Designing a minibinder against a Clostridium Stage 0 sporulation protein A homolog

The binder covered a patch where a short helix, its flanking loops and a strand expose hydrophobic side chains within a rim of charged ones. This surface belongs to the Stage 0 sporulation protein A homolog from Clostridium sp. BL8. All structures and effects described here were predicted by a structural model and, though plausible, have not been checked by experiment.

Target sequence: MNCIIIDDEFPAIEELSYFINNYSSIIIIEKFDDSIKALQFVQNNSVDIIFLDINMPKLDGMTFSRVINTLKSKPLIVFISAYREHALEAFEVSAFDYILKPYPEDRIIATLKKLENSNYINK

Starting minibinder, 88 residues: SDKEEQLLFFIKVLQVYLREGELTEELVDRLKRNFEKFKDYLEEEAYEELERDFDYIKRNLLDPGKVEKALEKMIEAMEEFIKRKRAQ

Folding the sequences together gives this model.
């Protein structure tokens, strides 16, 4: 089970990477600060999970997720955002989870465990 | 269950708006439409009461105290439903 991280803030990428690497078996295959580059990557590569900041400068995370949801093999999308106003939109696009920054340790670990259990259940 | 996880996510959405305190008539209508997916999951009386709570919020958007109180009541009711389902 692999993932990518999409966030325009390097400290946010580092923090999330720490939790993924230390509290899960999920493999980070790429990190992006540009949602257009991330979209190109997902179109050409197999990705299981996308950790996505909603407020990206060029292509917002909601628009990104709608494009991703048109793919034949759709990744699970976890939104991680400092901004609360998009919570309903995350629900409407059937996101796997929506996590507000700053997040407590147990909040992200719970999501990582749900992601791993989702893979076992579906097999 | 998949419906339980969706309801837990919907509760998180309501908690966001409870803390932010800014609801519009359009946003309440969207919340109510999205809530319809739980009609066959929730008990009929509980579903109908929560539908009325959305209407109450919509009528009282200019009174933040009433909106907050109603959201808290709704969140508590949904959380209690989940606790009852898990205890079965």
């Amino acid at each position: 089970m692999n993932c990518i991280i999409i966030d325009d803030e390097f400290p946010a990428i580092e923090e999330l990477s720490y939790f993924i690497n230390n509290y899960s078996s999920i493999i980070i295959i790429e990190k992006f600060d540009d949602s257009i580059k991330a979209l190109q990557f997902v179109q050409n590569n197999s990705v299981d999970i996308i950790f996505l900041d909603i407020n990206m400068p060029k292509l917002d995370g909601m628009t990104f997720s709608r494009v991703i949801n048109t793919l034949k093999s759709k990744p699970l999308i976890v939104f991680i955002s400092a901004y609360r106003e998009h919570a309903l939109e995350a629900f409407e696009v059937s996101a796997f989870d929506y996590i507000l920054k700053p997040y407590p340790e147990d909040r992200i670990i719970a999501t990582l465990k749900k992601l791993e259990n989702s893979n076992y259940i579906n097999k | 269950s998949d419906k339980e996880e969706q309801l837990l996510f919907f509760i998180k959405v309501l908690q966001v708006y409870l803390r932010e305190g800014e609801l519009t008539e359009e946003l309440v209508d969207r919340l109510k439409r999205n809530f319809e997916k739980f009609k066959d999951y929730l008990e009929e009386e509980a579903y109908e009461e929560l539908e009325r709570d959305f209407d109450y919020i919509k009528r009282n958007l200019l009174d933040p105290g009433k909106v907050e109180k109603a959201l808290e009541k709704m969140i508590e009711a949904m959380e209690e439903f989940i606790k009852r389902k898990r205890a079965q």

The binder engaged through its first two helices. Binder F9, F10, K37 and F38 gathered around target F91, while V13, Y17, R30 and L31 met target L88, and binder N34 touched both. Each variant was made from, and compared with, the best design up to that point, called the baseline.

The first variant combined F9L, V16A and E20D. F9 had lain against target A90, F91 and A95 through Y98, V16 against target R84 and A87, and E20 against R84. Predicted affinity was lower. L9 retained only F91 and A16 hardly reached its partners, though D20 still met R84. The smaller hydrophobic side chains probably left the surface underfilled.

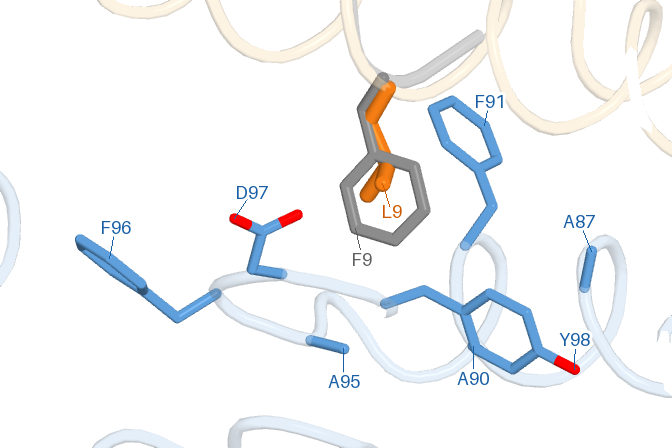
F9L beside target A90, F91 and A95 through Y98, with the old side chain gray, the new one orange and target residues blue. The close-ups each come from a single predicted structure, whose polar contacts are dashed; the discussion ignores those that don't recur across predictions.

F9M, K12V and V16I revisited positions 9 and 16 in the first helix and replaced a lysine that paired with target D97 but sat near the positive R107 and K114. Predicted affinity was higher, and this became the baseline. M9 met target A90, F91 and D97, V12 made only light contact, and I16 extended to target Y98 and L100. That added reach and reduced charge repulsion may have outweighed the losses, which included binder E5's salt bridge to target K114 and binder Y17's hydrogen bond to the target E85 backbone.

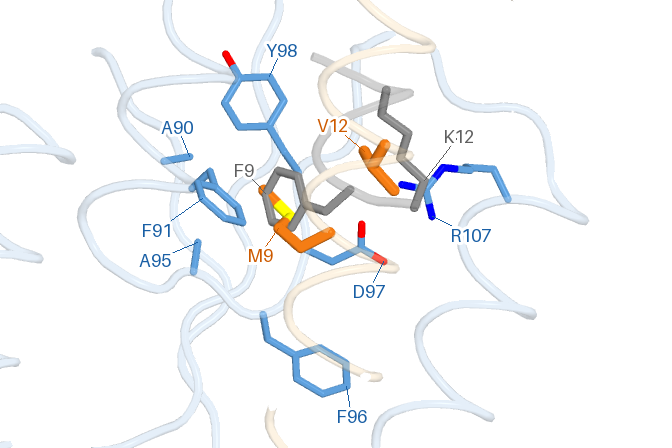
F9M and K12V with target A90, F91, D97, Y98 and R107.

Next came E20Q, R30K and N34F. E20 had made a backbone hydrogen bond with target R84. In the second helix, R30 and N34 both rested on target L88 and held target E92, by a salt bridge and a hydrogen bond respectively. Predicted affinity was far lower, and the binder could not be placed reliably. Phenylalanine cannot make asparagine's hydrogen bond, which may have contributed.

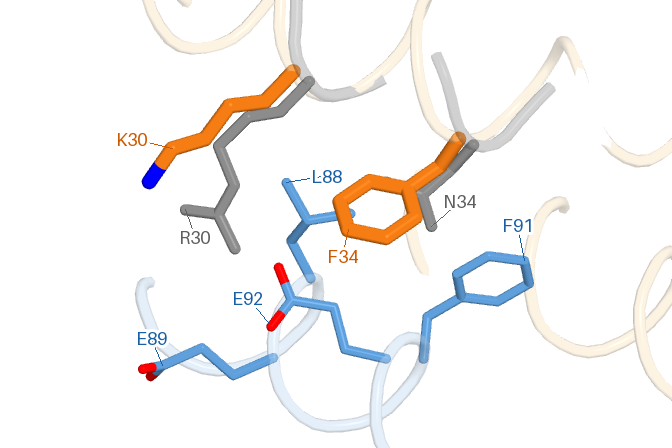
N34F and R30K near target L88, E89, F91 and E92.

F10L, I16V and R30Q shortened three side chains, which had touched target F91, the patch around Y98 and L100, and the L88 and E92 pair, respectively. The edits were expected to reduce affinity sharply. No dependable binding arrangement emerged, plausibly because packing thinned in two places just as a salt bridge was removed.

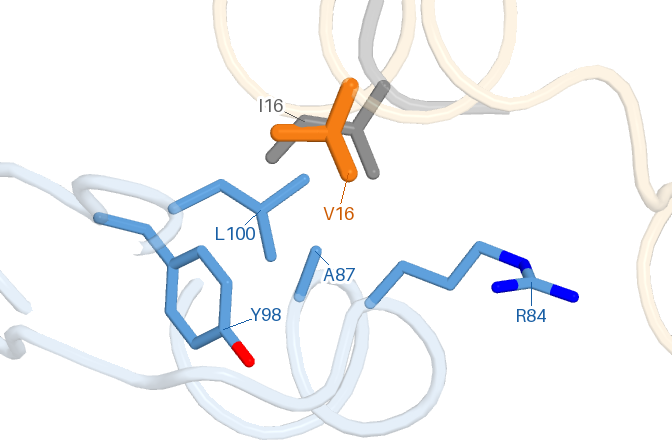
I16V with target R84, A87, Y98 and L100.

M9A, I16F and E20Q changed the methionine on target A90, F91 and D97, along with two residues touching target R84. Predicted affinity was much lower, with the complex left uncertain. Alanine may have left a gap at position 9, while a rigid phenyl ring may have fitted poorly where isoleucine had been.

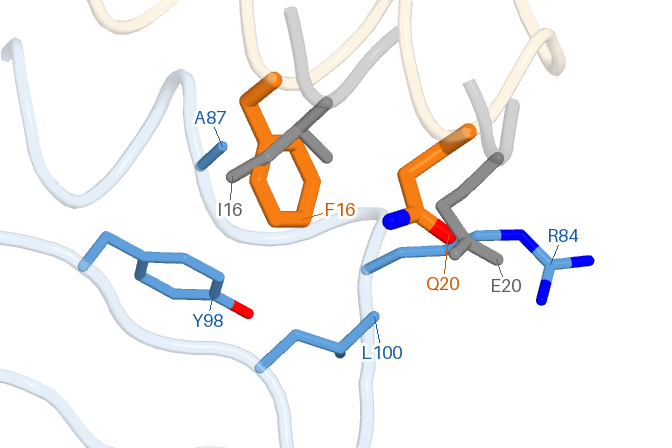
I16F and E20Q beside target R84, A87, Y98 and L100.

Another variant carried F10N, L27F and F38M. Both original phenylalanines had leaned on target F91, whereas L27 only grazed target L88. These edits were expected to reduce affinity greatly. The new contacts could not be assigned, but removing two aromatic partners of F91 was a likely cost.

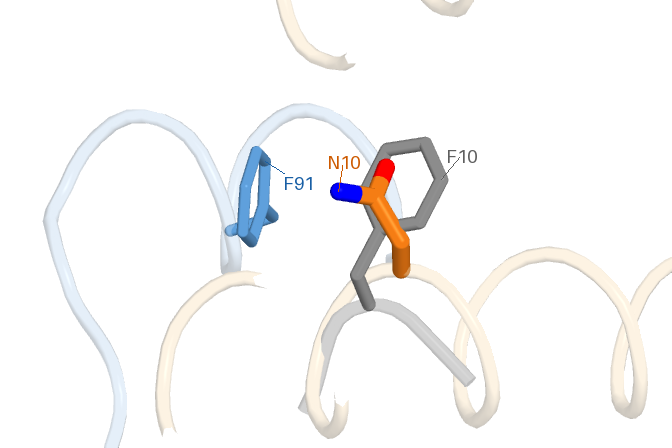
F10N next to target F91.

V12T, N34Y and F38M altered a valine lightly touching target D97, Y98 and R107, the asparagine bonded to target E92, and a ring against target F91. Predicted affinity was far lower, and the model gave no trustworthy placement. Tyrosine can form hydrogen bonds, but was perhaps too large to do so from asparagine's position.

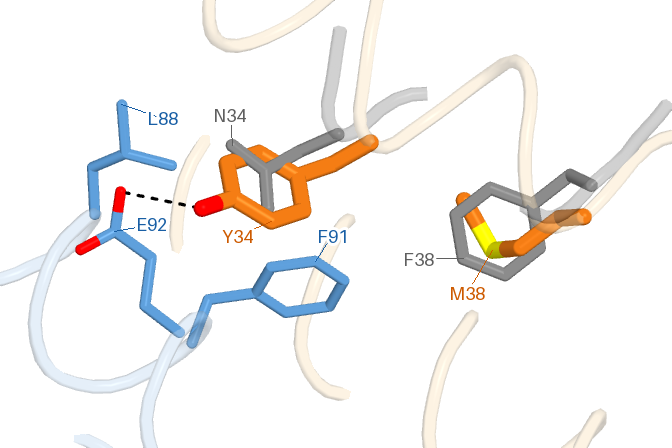
N34Y and F38M with target L88, F91 and E92.

F10K, E20P and K37Y replaced two neighbors of target F91 and the loop residue bonded to target R84. The combination was expected to reduce affinity by a wide margin, and its binding geometry was unresolved. A charge in place of F10 could disrupt the hydrophobic cluster, and proline could distort the loop.

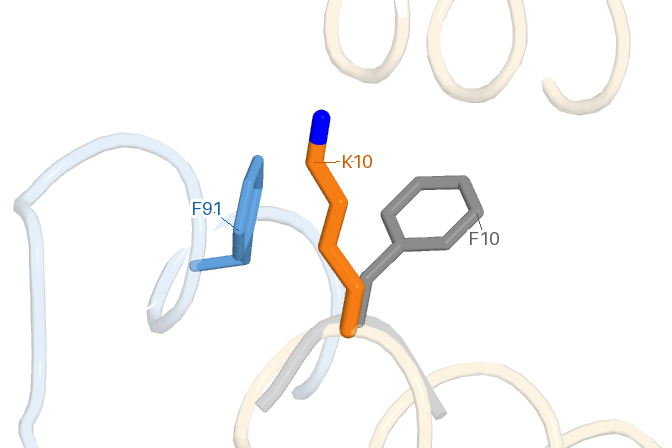
F10K alongside target F91.

E5I, V13M and I16Q all fell in the first helix. E5 had hydrogen-bonded to target S118 and touched Y120, V13 had sat on target A87 and L88, and I16 had reached target Y98 and L100. Predicted affinity was much lower. With no reliable complex to inspect, crowding at position 13 and a polar amide on hydrophobic surface at 16 remained only possibilities.

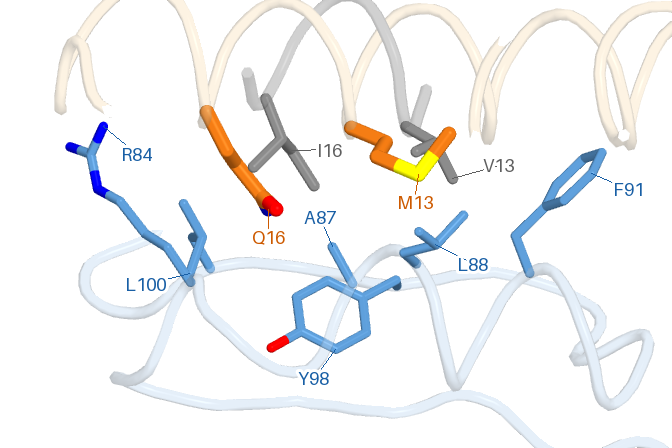
I16Q and V13M among target R84, A87, L88, F91, Y98 and L100.

In the second helix, R30D, N34I and K37Q changed both partners of target E92 and a lysine lying on target F91. They were expected to reduce affinity severely, and the binder's position became doubtful. Aspartate would bring a like charge toward E92 and isoleucine offers no side-chain hydrogen bond, so both polar links were probably lost.

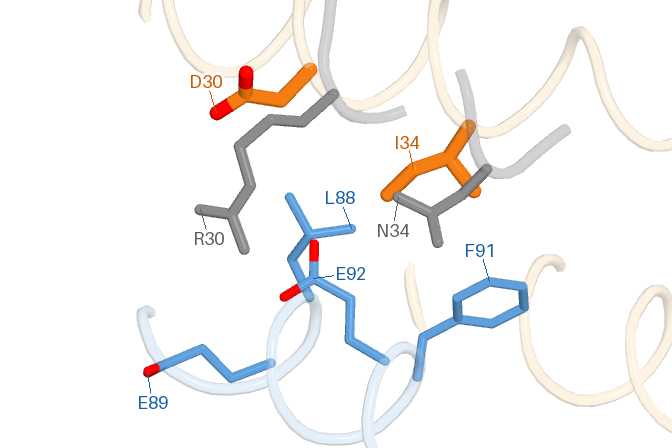
N34I and R30D with target L88, E89, F91 and E92.

D2I, M9K and N34V followed. D2 had brushed target Y120, while M9 and N34 both contacted target F91 and its neighbors. Predicted affinity was far lower, without a credible docked structure. Partly burying a lysine and giving up the N34 hydrogen bond were both plausible penalties.

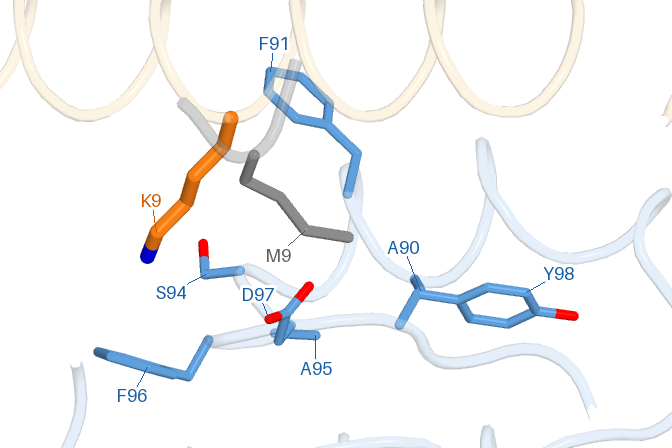
M9K near target A90, F91 and S94 through Y98.

D2R, Q6E and L31I changed residues that skimmed target Y120, skimmed target F91 and rested on target L88, respectively. The edits were expected to enhance affinity and were carried forward. E6 and I31 kept the same partners, and R2 came near the like charge of target K74. Elsewhere, binder E5 traded target Y120 for F96, V12 settled on target Y98, and E20 formed a salt bridge with target R84. The edited residues' own contacts did not explain the gain, which may have come from a subtle reseating of the binder.

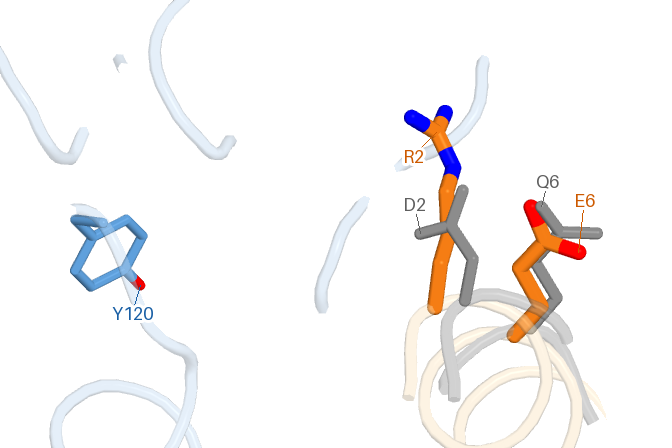
D2R and Q6E shown with target Y120.

On this baseline, V12I, E20G and N34L altered the contact with target Y98, the salt bridge to target R84 and the hydrogen bond to target E92. Predicted affinity was much lower, and no clear binding mode was found. Leucine is close to asparagine in size, suggesting that polarity mattered at 34, though the other edits could also have been responsible.

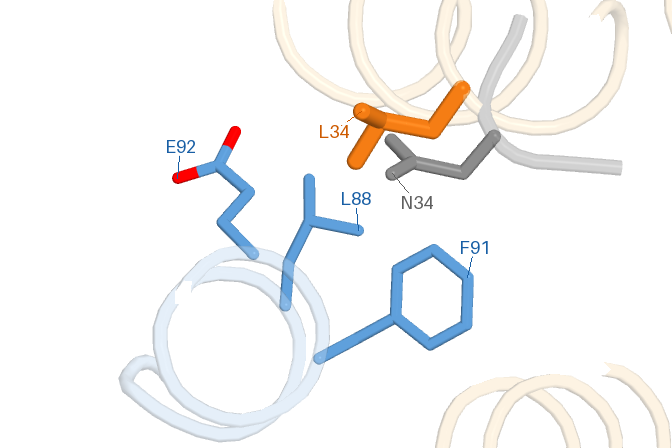
N34L beside target L88, F91 and E92.

E22L, L27Q and K37G involved a loop residue with no lasting target contact, a leucine just reaching target L88, and the lysine on target F91. They were expected to reduce affinity. None of the replacements engaged the target consistently. Glycine probably cost the cover that lysine's aliphatic stem gave F91, and may have loosened the helix.

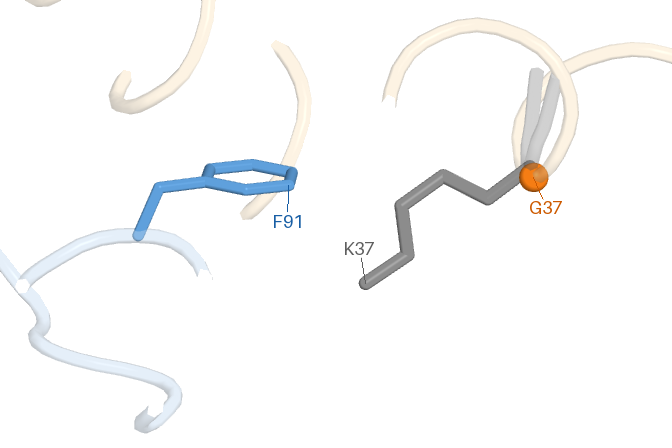
K37G with target F91.

E5L, V12R and E20F replaced residues touching target F96 and S118, target Y98, and target R84, respectively. Predicted affinity was essentially unchanged, so the baseline stayed. L5 lay against F96 and S118, and F20 against R84 and target L100. R12 hydrogen-bonded to the Y98 backbone and touched target R107 despite their like charges. The new contacts apparently offset that repulsion and the lost polar bonds of the two glutamates.

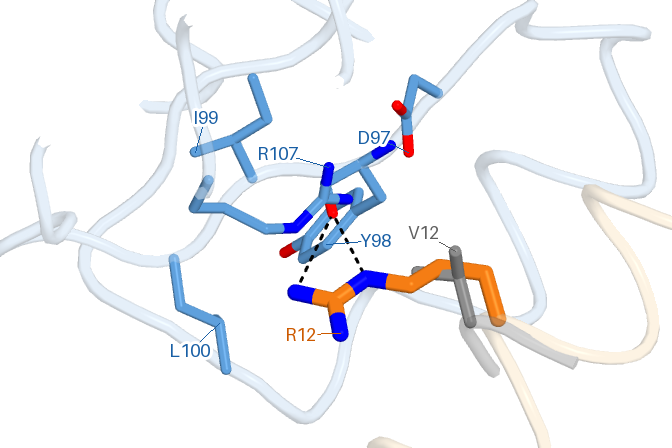
V12R near target D97, Y98, I99, L100 and R107.

Y17F, E20Q and E22A lay in the first helix and the following loop. Y17 had loosely contacted target R84, E85, A87 and L88, E20 had paired with R84, and E22 had no regular partner. Predicted affinity was lower. F17 grazed only L88, A22 stayed clear, and Q20 touched R84 without a salt bridge. Losing that bridge with no added packing was a likely cause.

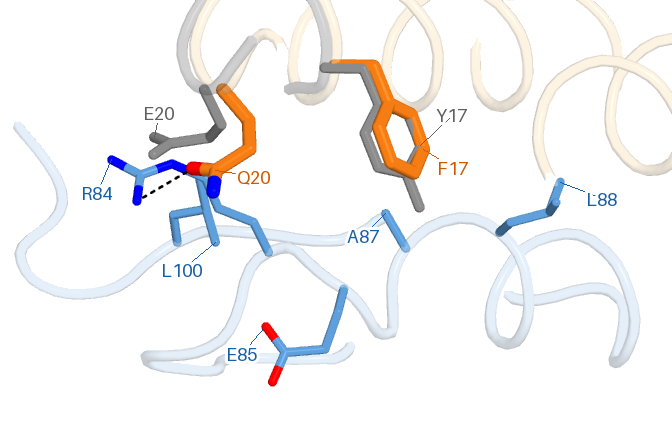
E20Q and Y17F with target R84, E85, A87, L88 and L100.

L8M, V12A and Y17H changed a leucine brushing target K114, the valine on target Y98 and the same loosely engaged tyrosine. This variant was expected to reduce affinity. M8 made firmer contact with K114, but A12 only skimmed target D97, and H17 only target R84. Reduced coverage at 12 and 17 seemingly outweighed the gain at 8.

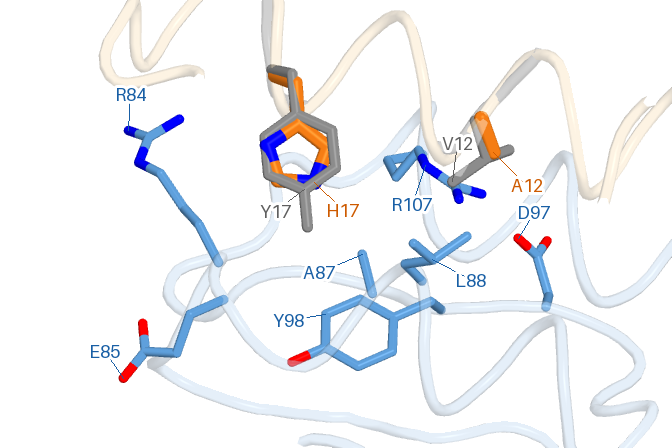
V12A and Y17H among target R84, L88, D97, Y98 and R107.

S1P, R2S and K69R altered the binder's N-terminus and fourth helix. R2 had sat near target K74, while S1 and K69 had no persistent target contact. Predicted affinity was higher, making this the baseline. P1 lightly touched target S94, and neither S2 nor R69 held a contact. Relief of repulsion from K74 may have helped, but no edit was tested alone.

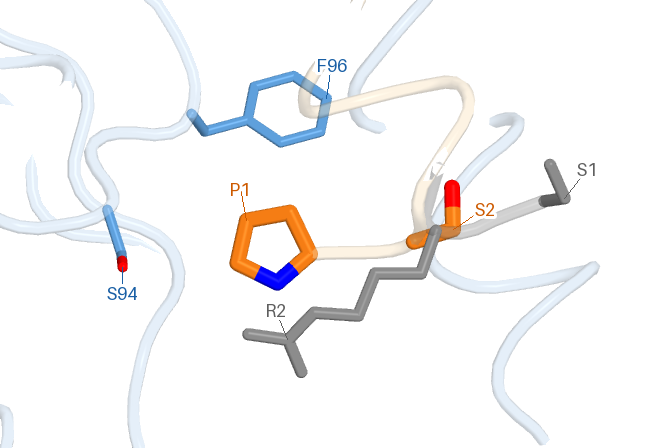
R2S and S1P near target S94 and F96.

That variant was the best overall, with predicted affinity far higher than the starting design's and a confidently modelled interface. Relative to the start, it carried S1P, D2S, Q6E, F9M, K12V, V16I, L31I and K69R.

Final sequence: PSKEEELLMFIVVLQIYLREGELTEELVDRIKRNFEKFKDYLEEEAYEELERDFDYIKRNLLDPGKVERALEKMIEAMEEFIKRKRAQ

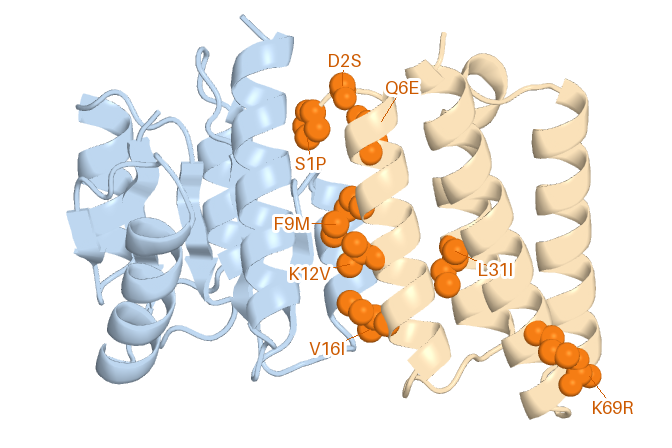
The whole final complex, with the target pale blue, the binder pale orange and side chains that differ from the start as orange spheres.

The predictions favored hydrophobic cover over target F91 and L88, although the grouped edits make each positional preference an inference. F91 was served by aromatic rings at binder 10 and 38, a lysine stem at 37 and a long nonpolar side chain at 9, where methionine ultimately also reached target A90, A95, D97 and Y98. Compact aliphatic residues at binder 13 and 31 covered L88, and isoleucine at 16 spanned target R84, A87, Y98 and L100.

Around that core, the predictions favored binder R30 and N34 facing target E92, and every variant that replaced either fared far worse. Glutamates at binder 5 and 20 suited target S118 and R84, though larger hydrophobic groups were tolerated there in a variant that also had arginine at 12. The changes to avoid, on these predictions, were stripping the rings from around target F91, placing small or polar residues at binder 9 or 16, putting bulky or nonpolar residues at 34, and possibly leaving a positive charge at 2 near target K74.